# How a 66-residue minibinder meets the surface of a YncA acyltransferase

## The tryptophan loop and its surroundings

The most distinctive feature of this site is a tryptophan held in a surface loop, with two consecutive prolines close by. It belongs to L-amino acid N-acyltransferase YncA from Pseudokineococcus, and the sequence shown may be one domain of that protein. Every structure and every binding outcome described here was computed; nothing was measured.

Target sequence: MLLRPRRDEDLPAVVEVLRAVHAADDYPSRWPDDPAGWMSLPGLHGAWVAVAPTDGAVVGHVALVAPARLPEGPPAGGPGTAEVVRLLVAPDRRRSGVGSLLLAEAVAAARADGLDVDLQVVAGSGAVDVYARLGWVETRRHAASWVGADGVPPQVVRMAPPGRAAAEAAR

Starting binder sequence: DYLFYNDPDGGIFEIYVYQDEDGDWVIYVENYDDEEFLAIYFPTEEEALKRAEELWDYLYYALVGQ

In silico complex, binder last:
Amino acid sequence: MLLRPRRDEDLPAVVEVLRAVHAADDYPSRWPDDPAGWMSLPGLHGAWVAVAPTDGAVVGHVALVAPARLPEGPPAGGPGTAEVVRLLVAPDRRRSGVGSLLLAEAVAAARADGLDVDLQVVAGSGAVDVYARLGWVETRRHAASWVGADGVPPQVVRMAPPGRAAAEAAR
Amino acid sequence: DYLFYNDPDGGIFEIYVYQDEDGDWVIYVENYDDEEFLAIYFPTEEEALKRAEELWDYLYYALVGQ
């Protein structure tokens, strides 16, 4: 596959991937009123699409959200943390390695810019096990700031990616 | 010539960095377990090499190492 920066003209195709994921996984739990707006997110650090080289079809997506900015700038002594969001793979391409390569690019892009990286997943979802098999580790759990379909905030797990520094810290 | 990184223990993935005929720098990642590849394009060698090092670091510890 080809991995490239997302462009605004990709948004309709990205929404169709989101629709297929929603039908397969019930993610997001509520379909957004404006799916293209929900995907476009202003202030992104970066966003990428995976495209099939044969026909240019969008088969995957990932984005990074920049760290919150304070009026006086980031605190001295540490980088901010970018969050991986909107990681999507067309359901018919999931066992092809597309998701893990999208995730690798997002992490590599953030780290190349001097940022730490995390993500959040709903506890009890199969995604926690997927990330754990890729060497991601849980850093904390908390109740979500939103409510699920049942009106209750779900439990959320934050996870950090593997790497030389993470592996050395775990020893 | 190509610059590349590989998995020293088993050939699970390889990373190549080269300049294409249009002058763009390409990172090519091949994952042999999934029979899948990735190509990413950059305008400069510096950007490509920096990204490739971070891709190798993540992929090695995600797919091969601990």
């Amino acid at each position: 596959m080809l991995l490239r920066p997302r462009r605004d003209e990709d948004l309709p195709a990205v929404v169709e991937v989101l629709r297929a994921v929603h039908a397969a996984d019930d993610y997001p739990s509520r379909w957004p009123d404006d799916p293209a707006g929900w995907m476009s997110l202003p202030g992104l650090h970066g966003a990428w699409v995976a495209v099939a080289p044969t026909d240019g079809a969008v088969v995957g997506h990932v984005a990074l959200v920049a760290p919150a900015r304070l009026p006086e700038g980031p605190p001295a002594g540490g980088p901010g943390t970018a969050e991986v969001v909107r990681l999507l793979v067309a359901p018919d391409r999931r066992r092809s390695g597309v998701g893990s390569l999208l995730l690798a690019e997002a992490v590599a892009a953030a780290r190349a810019d001097g940022l730490d990286v995390d993500l959040q997943v709903v506890a009890g979802s199969g995604a926690v096990d997927v990330y754990a098999r890729l060497g991601w580790v849980e850093t904390r759990r908390h109740a979500a700031s939103w409510v699920g379909a049942d009106g209750v905030p779900p439990q959320v797990v934050r996870m950090a990616p593997p790497g030389r520094a993470a592996a050395e810290a775990a020893r | 010539d190509y610059l590349f990184y590989n998995d020293p223990d088993g050939g699970i993935f390889e990373i190549y960095v080269y300049q294409d005929e249009d002058g763009d720098w390409v990172i090519y990642v091949e994952n042999y377990d999934d029979e899948e590849f990735l190509a990413i394009y950059f305008p400069t060698e510096e950007e490509a090499l920096k990204r490739a090092e971070e891709l190798w670091d993540y992929l090695y510890y995600a797919l091969v190492g601990q």

The tryptophan is W136, and the prolines are P161 and P162. In the starting pose, binder Y58 lay against all three and hydrogen-bonded to W136. Y58 sat on a binder helix that also crossed target A104 and A108, with binder R51 salt-bridged to target E105 and binder D57 to target R111. Beside the helix, a binder strand (residues 36 to 41) ran along the target's first residues, M1 to L3, and binder A39 made backbone hydrogen bonds with M1 and L3.

Each mutant below was compared with the template, the best design so far. A mutant became the new template only if it was predicted to bind better; otherwise its changes were dropped.

## Helix center and strand edge

The first mutant carried L59->E. L59, on the binder helix, packed against target A104. L59->E, when placed in the template, was predicted to shift binding unfavorably, and by a large margin. No reliable placement of E59 emerged, so there were no new contacts to read. The likely reason is that a charged side chain suited the nonpolar surface around A104 poorly.

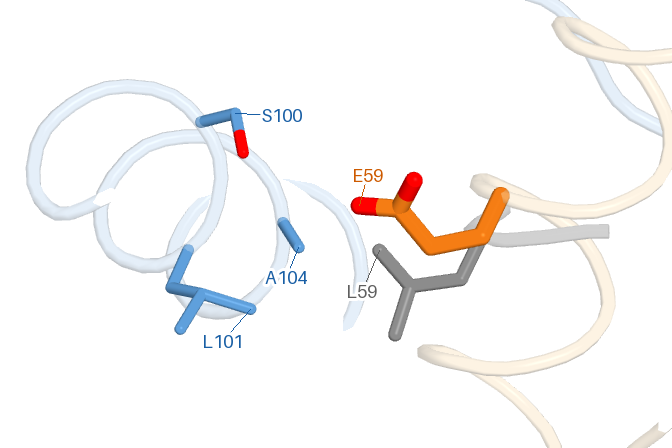
Close-up of L59->E laid onto the earlier design's pose, with the old side chain gray, the new one orange, and target residues S100, L101 and A104 blue. In every panel, a dashed line is a polar contact in that particular model; the text goes by what most predictions agree on, which may be fewer bonds.

The next mutant was E36->Y/L55->F. The side chain of E36 hydrogen-bonded to the backbone of M1 and touched S96, while L55 packed on A104 and A108. With E36->Y/L55->F, the binder was predicted to hold the target less firmly. Y36 reached M1, G97, V98 and L101 and bonded to the backbone of S96; F55 added L101 and E105. Yet D34 lost G97, L38 lost L101, and A39 lost its backbone bond with M1. The larger side chains may have displaced these neighbors, though the two changes cannot be separated.

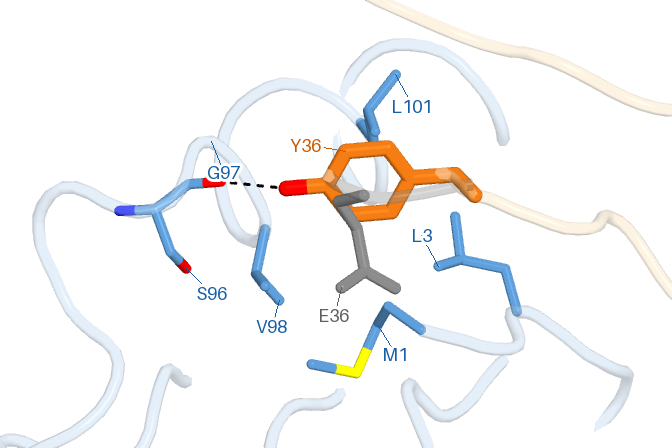
Close-up of E36->Y, the old binder laid onto the new pose, with target residues M1, L3, S96, G97, V98 and L101.

R51->K/Y61->F followed. R51 formed the salt bridge with E105 and lay along A108 and A109; Y61 covered P162, G163, R164 and A167. Relative to the template, R51->K/Y61->F was predicted to make the interaction with the target much weaker. The prediction did not settle on a dependable pose, so neither new residue has contacts to report. Both changes were conservative, and nothing here shows which one did the damage.

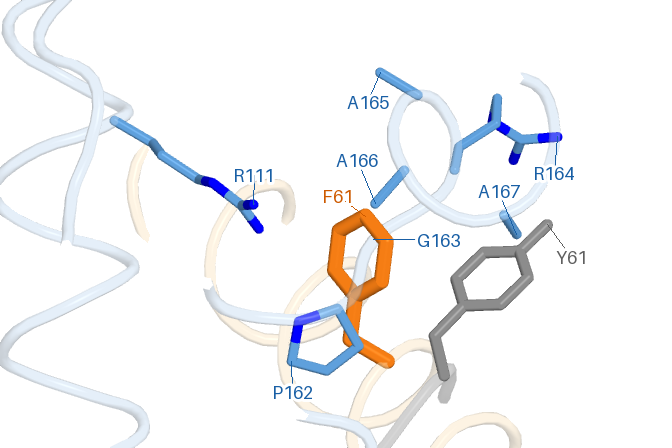
Close-up of Y61->F laid onto the earlier design's pose, with target residues R111, P162, G163, R164, A165, A166 and A167.

The strand was altered next, by L38->P. L38 packed on target L3 and L101. L38->P, when placed in the template, was expected to shift binding strongly in the unfavorable direction, again without a trustworthy pose. Proline has no backbone N–H to offer and fits poorly within a strand, so it probably disturbed the edge that lay along M1 and L3.

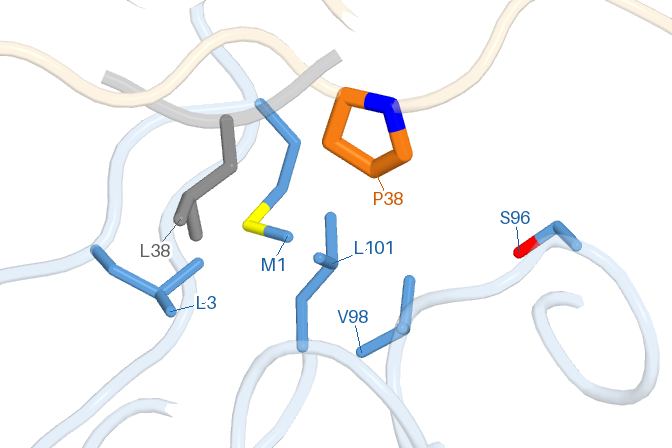
Close-up of L38->P, with target residues M1, L3, S96, V98 and L101.

## Paired strands, tryptophan pocket and helix flank

The same position changed again in N31->L/L38->V. N31, on the neighboring binder strand, had no steady contact with the target, while L38 still touched L3 and L101. With N31->L/L38->V, the binder was predicted to hold the target more firmly, and both changes entered the template. L31 now met G97 and L101, V38 touched M1, L3 and L101, and nearby V29 also reached L101. Added nonpolar contact around L101 is a plausible reason, but the changes' separate shares are unknown.

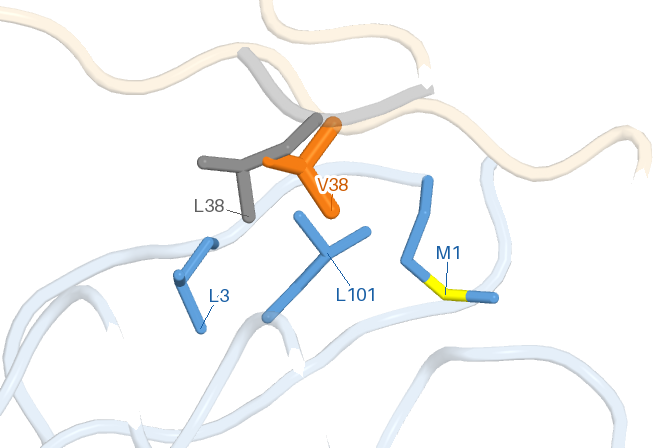
Close-up of L38->V, with target residues M1, L3 and L101.

A39->I/Y58->F came next. A39 made its backbone bonds with M1 and L3, and Y58 contacted A104, V107, W136, P161 and P162 as well as hydrogen-bonding to W136. Relative to the template, A39->I/Y58->F was predicted to make the interaction with the target much weaker. I39 kept both backbone bonds, and F58 kept the packing and added L103, but the bond to W136 was gone, as was F37's backbone bond with M1. Loss of the tyrosine's polar group may have contributed, although A39->I cannot be cleared.

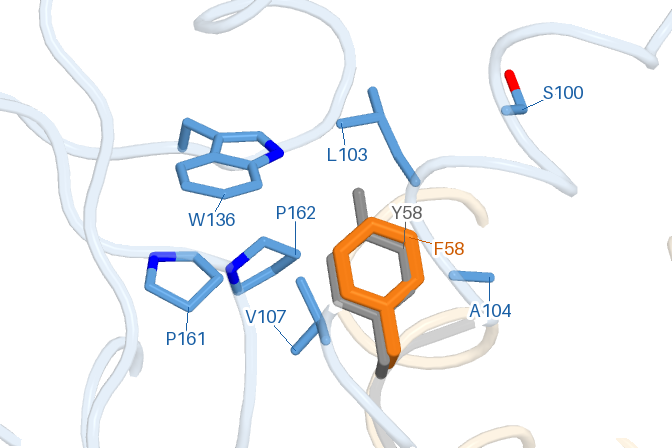
Close-up of Y58->F, with target residues S100, L103, A104, V107, W136, P161 and P162.

E36->Q/A62->L paired the strand with the far part of the helix. In the template, E36 contacted S96 and V98, and the small A62 sat against L134. E36->Q/A62->L, when placed in the template, was predicted to shift binding sharply in the unfavorable direction, with no pose firm enough to interpret. Lost negative charge at 36 or added bulk at 62 could be responsible.

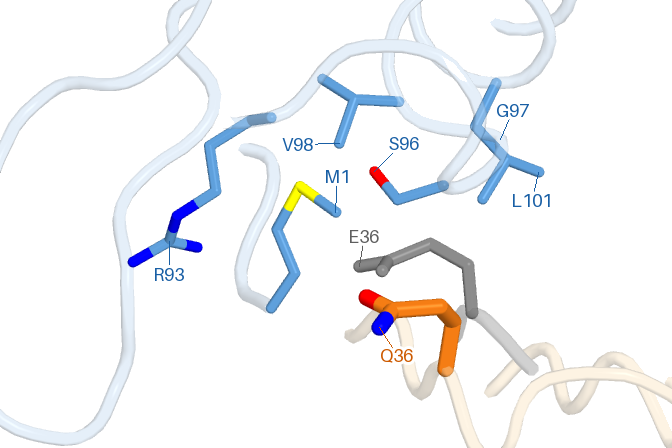
Close-up of E36->Q, with target residues M1, R93, S96, G97, V98 and L101.

A single helix change, E54->L, was then made. E54 lay over A108, R111 and A112. With E54->L, the binder was predicted to hold the target more firmly, and L54 was kept in the template. L54 touched the same three residues, so the gain probably came from the character of the contact: a nonpolar side chain suits the two alanines better than a charged one.

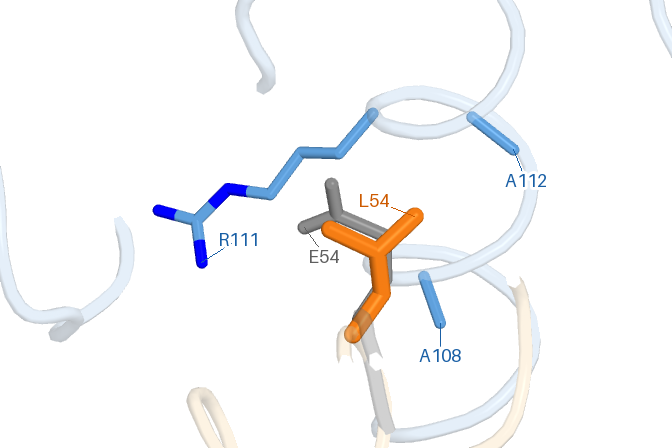
Close-up of E54->L, with target residues A108, R111 and A112.

## From the strand's end to the helix's end

I40->A trimmed the strand where I40 packed on target L3. Relative to the template, I40->A was predicted to make the interaction with the target much weaker. A40 formed a backbone bond with L3, and E35, E36 and F37 gained contacts or bonds at S96 or M1, but D34 left both S96 and G97. The smaller side chain gave up nonpolar contact with L3, which the new backbone bonds apparently did not repay.

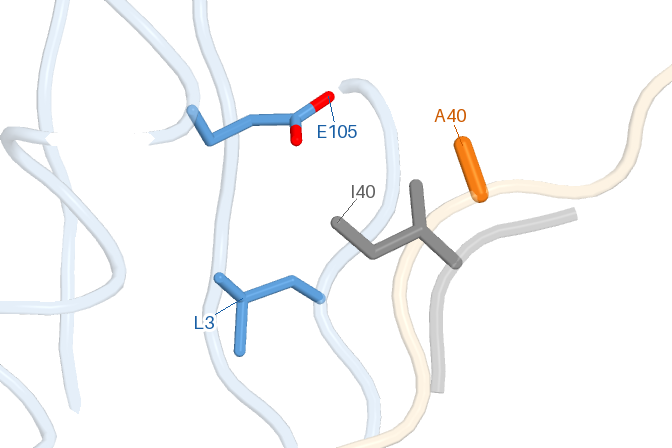
Close-up of I40->A, with target residues L3 and E105.

K50->L/Y61->F/L63->Q changed three helix positions. The side chain of K50 bonded to the backbone of A112, Y61 covered P162, G163, R164 and A167, and L63 only grazed L134. K50->L/Y61->F/L63->Q, when placed in the template, was predicted to shift binding unfavorably. L50 still packed on A112 but had lost the hydrogen bond, F61 kept all four of its neighbors, and Q63 had no steady contact. The missing bond at 50 is the clearest loss, though not a proven cause.

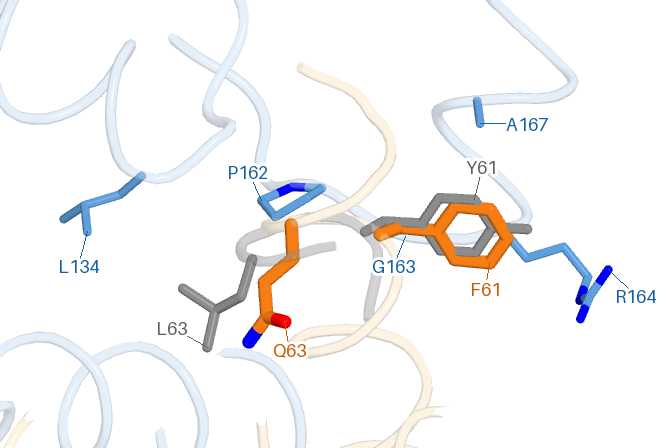
Close-up of Y61->F/L63->Q, with target residues L134, P162, G163, R164 and A167.

L55->E then tested the middle of the helix, where L55 rested on A104 and A108. With L55->E, the binder was predicted to hold the target far less firmly. E55 still touched both alanines, but it brought a negative charge close to target E105, and R51 no longer packed on that residue. Repulsion between like charges is the likely reason.

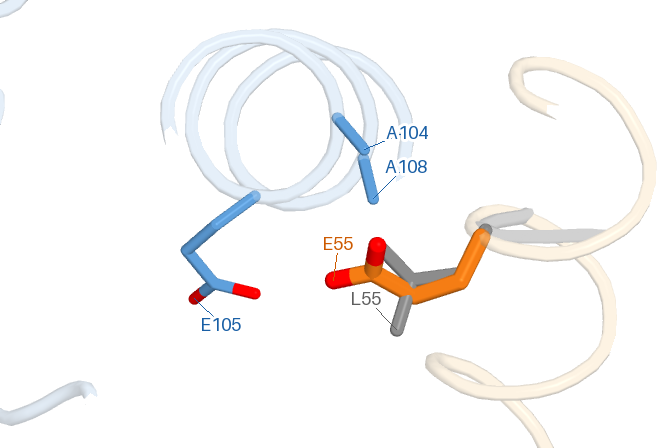
Close-up of L55->E, with target residues A104, E105 and A108.

F37->Y/V38->A/A39->E rewrote three neighboring strand residues. F37 made a backbone bond with M1, V38 packed on M1, L3 and L101, and A39 made backbone bonds with M1 and L3. Relative to the template, F37->Y/V38->A/A39->E was predicted to make the interaction with the target stronger, and all three changes were carried forward. Every one of those contacts persisted; E36 gained L101 and I40 gained E105, while L31 lost G97. These modest shifts do not clearly explain the gain or assign it to one change.

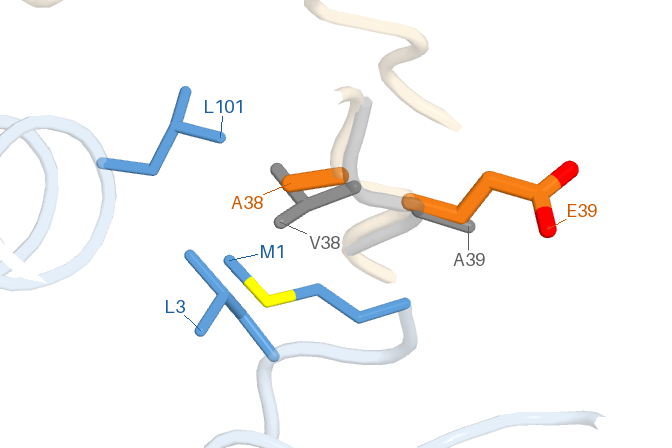
Close-up of V38->A/A39->E, with target residues M1, L3 and L101.

A62->K returned to the small residue facing L134. A62->K, when placed in the template, was predicted to shift binding unfavorably. K62 still touched L134 and added P162, so contact was not lost. A longer, charged side chain was probably a poor match for these nonpolar neighbors.

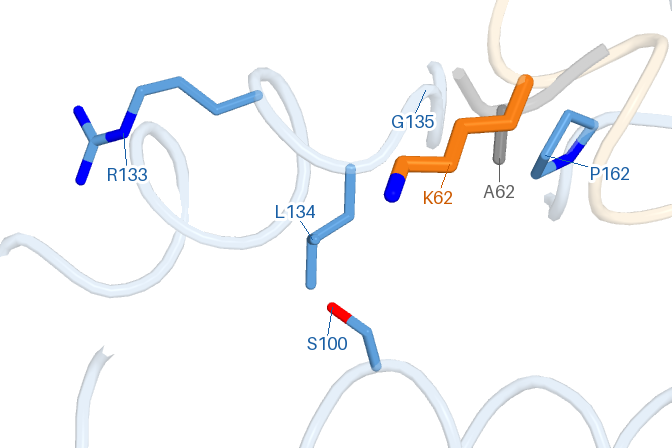
Close-up of A62->K, with target residues S100, R133, L134, G135 and P162.

## The glycine loops and the proline–arginine ridge

D34->E/Q66->R altered two binder loop residues. D34 packed on S96 and G97; the side chain of Q66 bonded to the backbone of R133 and the residue packed on G135. With D34->E/Q66->R, the binder was predicted to hold the target about as firmly as before. E34 kept both contacts, and R66 kept the bond but lost G135. Position 34 retained its negative charge, consistent with the small effect.

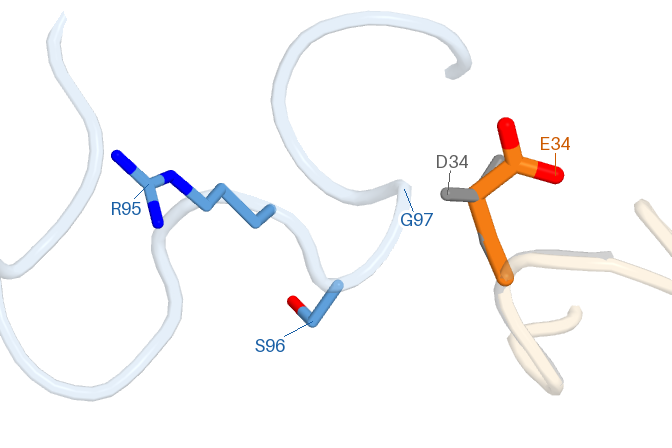
Close-up of D34->E, with target residues R95, S96 and G97.

L59->F/Y61->W/Q66->R combined three positions. L59 packed on A104, Y61 on P162, G163, R164 and A167, and Q66 sat at R133 and G135. Relative to the template, L59->F/Y61->W/Q66->R was predicted to make the interaction with the target neither appreciably stronger nor weaker. F59 added L101, W61 kept its neighbors, and R66 added a bond to the backbone of A132. Against that, D57 lost its salt bridge with R111 and Y58 its packing on W136. Gains and losses may have offset one another.

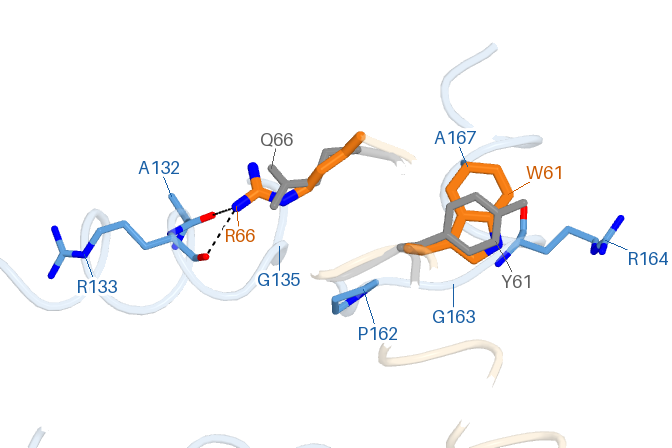
Close-up of Y61->W/Q66->R, with target residues A132, R133, G135, P162, G163, R164 and A167.

Y61->W was also made alone, replacing the tyrosine over P162, G163, R164 and A167. Y61->W, when placed in the template, was predicted to leave binding roughly where it was. W61 covered the same four residues, while D57 lost its side-chain bond to the backbone of R164. One large aromatic ring probably substituted well for another.

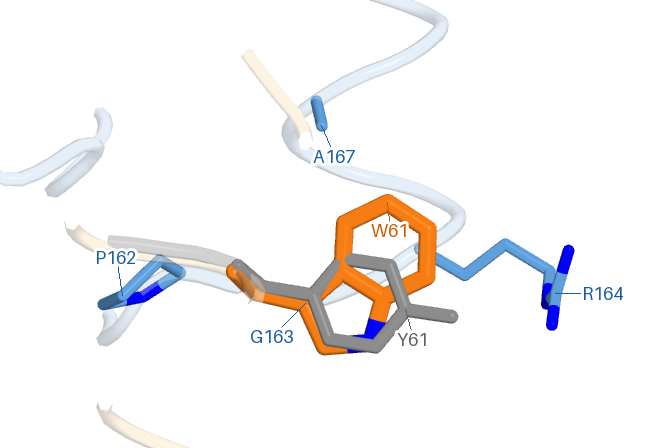
Close-up of Y61->W, with target residues P162, G163, R164 and A167.

D34->L/Y58->L joined the loop to the tryptophan pocket. D34 touched S96 and G97; Y58 packed on A104, V107, W136, P161 and P162 and bonded to W136. With D34->L/Y58->L, the binder was predicted to hold the target less firmly. L34 kept only G97, and L58 kept A104, V107 and P162 but lost W136 altogether. The salt bridge from D57 to R111 also disappeared. Leucine offers neither an aromatic ring nor a hydrogen bond, a likely handicap beside W136, though D34->L may have contributed.

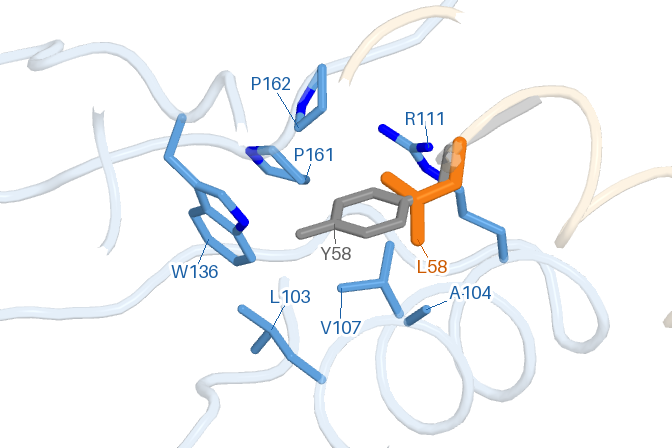
Close-up of Y58->L, with target residues L103, A104, V107, R111, W136, P161 and P162.

## The complete interface

The best design overall was the template that already held L31, Y37, A38, E39 and L54. It was predicted to bind far better than the starting binder, with a confident interface. In its final pose, E36 formed a salt bridge with target R93, and the helix kept its salt bridges to E105 and R111.

Final binder sequence: DYLFYNDPDGGIFEIYVYQDEDGDWVIYVELYDDEEYAEIYFPTEEEALKRAELLWDYLYYALVGQ

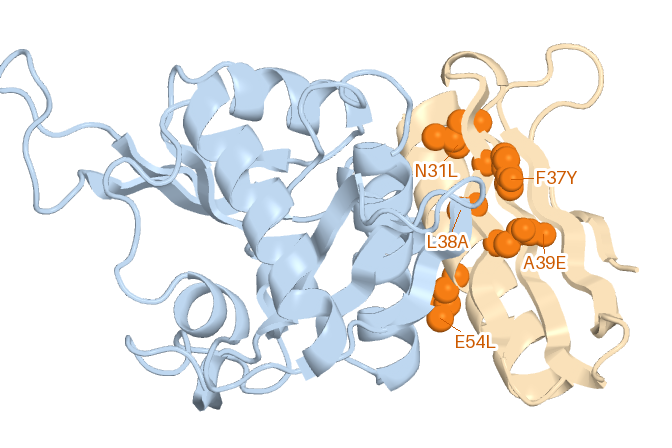
The whole final complex, with the target pale blue, the binder pale orange, and the side chains that differ from the start shown as orange spheres.

## What this target wants from a binder

The predictions favor a strand along M1 to L3 and a helix across A104, A108 and the W136 loop. On the strand, position 40 calls for a bulky nonpolar residue against L3, and position 38 accepts small or medium nonpolar residues but not proline. Leucine at 31 and the Y37, A38 and E39 set belong to favored combinations, so their individual worth is unsettled. An acid at 36 is the safer choice, since both replacements lost, though each had a companion change.

On the helix, positions 55 and 59 need nonpolar side chains; an acid at either was strongly disfavored. Leucine suits 54. Position 62 is best kept small: lysine lost alone, and leucine lost alongside another change. Position 61 accepts tyrosine or tryptophan, while phenylalanine appeared only in losing combinations. Tyrosine at 58 is favored for W136, with the caution that its replacements were never tested alone. Keeping K50 and R51 is prudent for the same reason. The loop positions looked more forgiving: glutamate at 34 and arginine at 66 were tolerated together. Above all, the predictions advise against placing acids on the alanine surface or near E105, and against breaking the strand beside M1 and L3.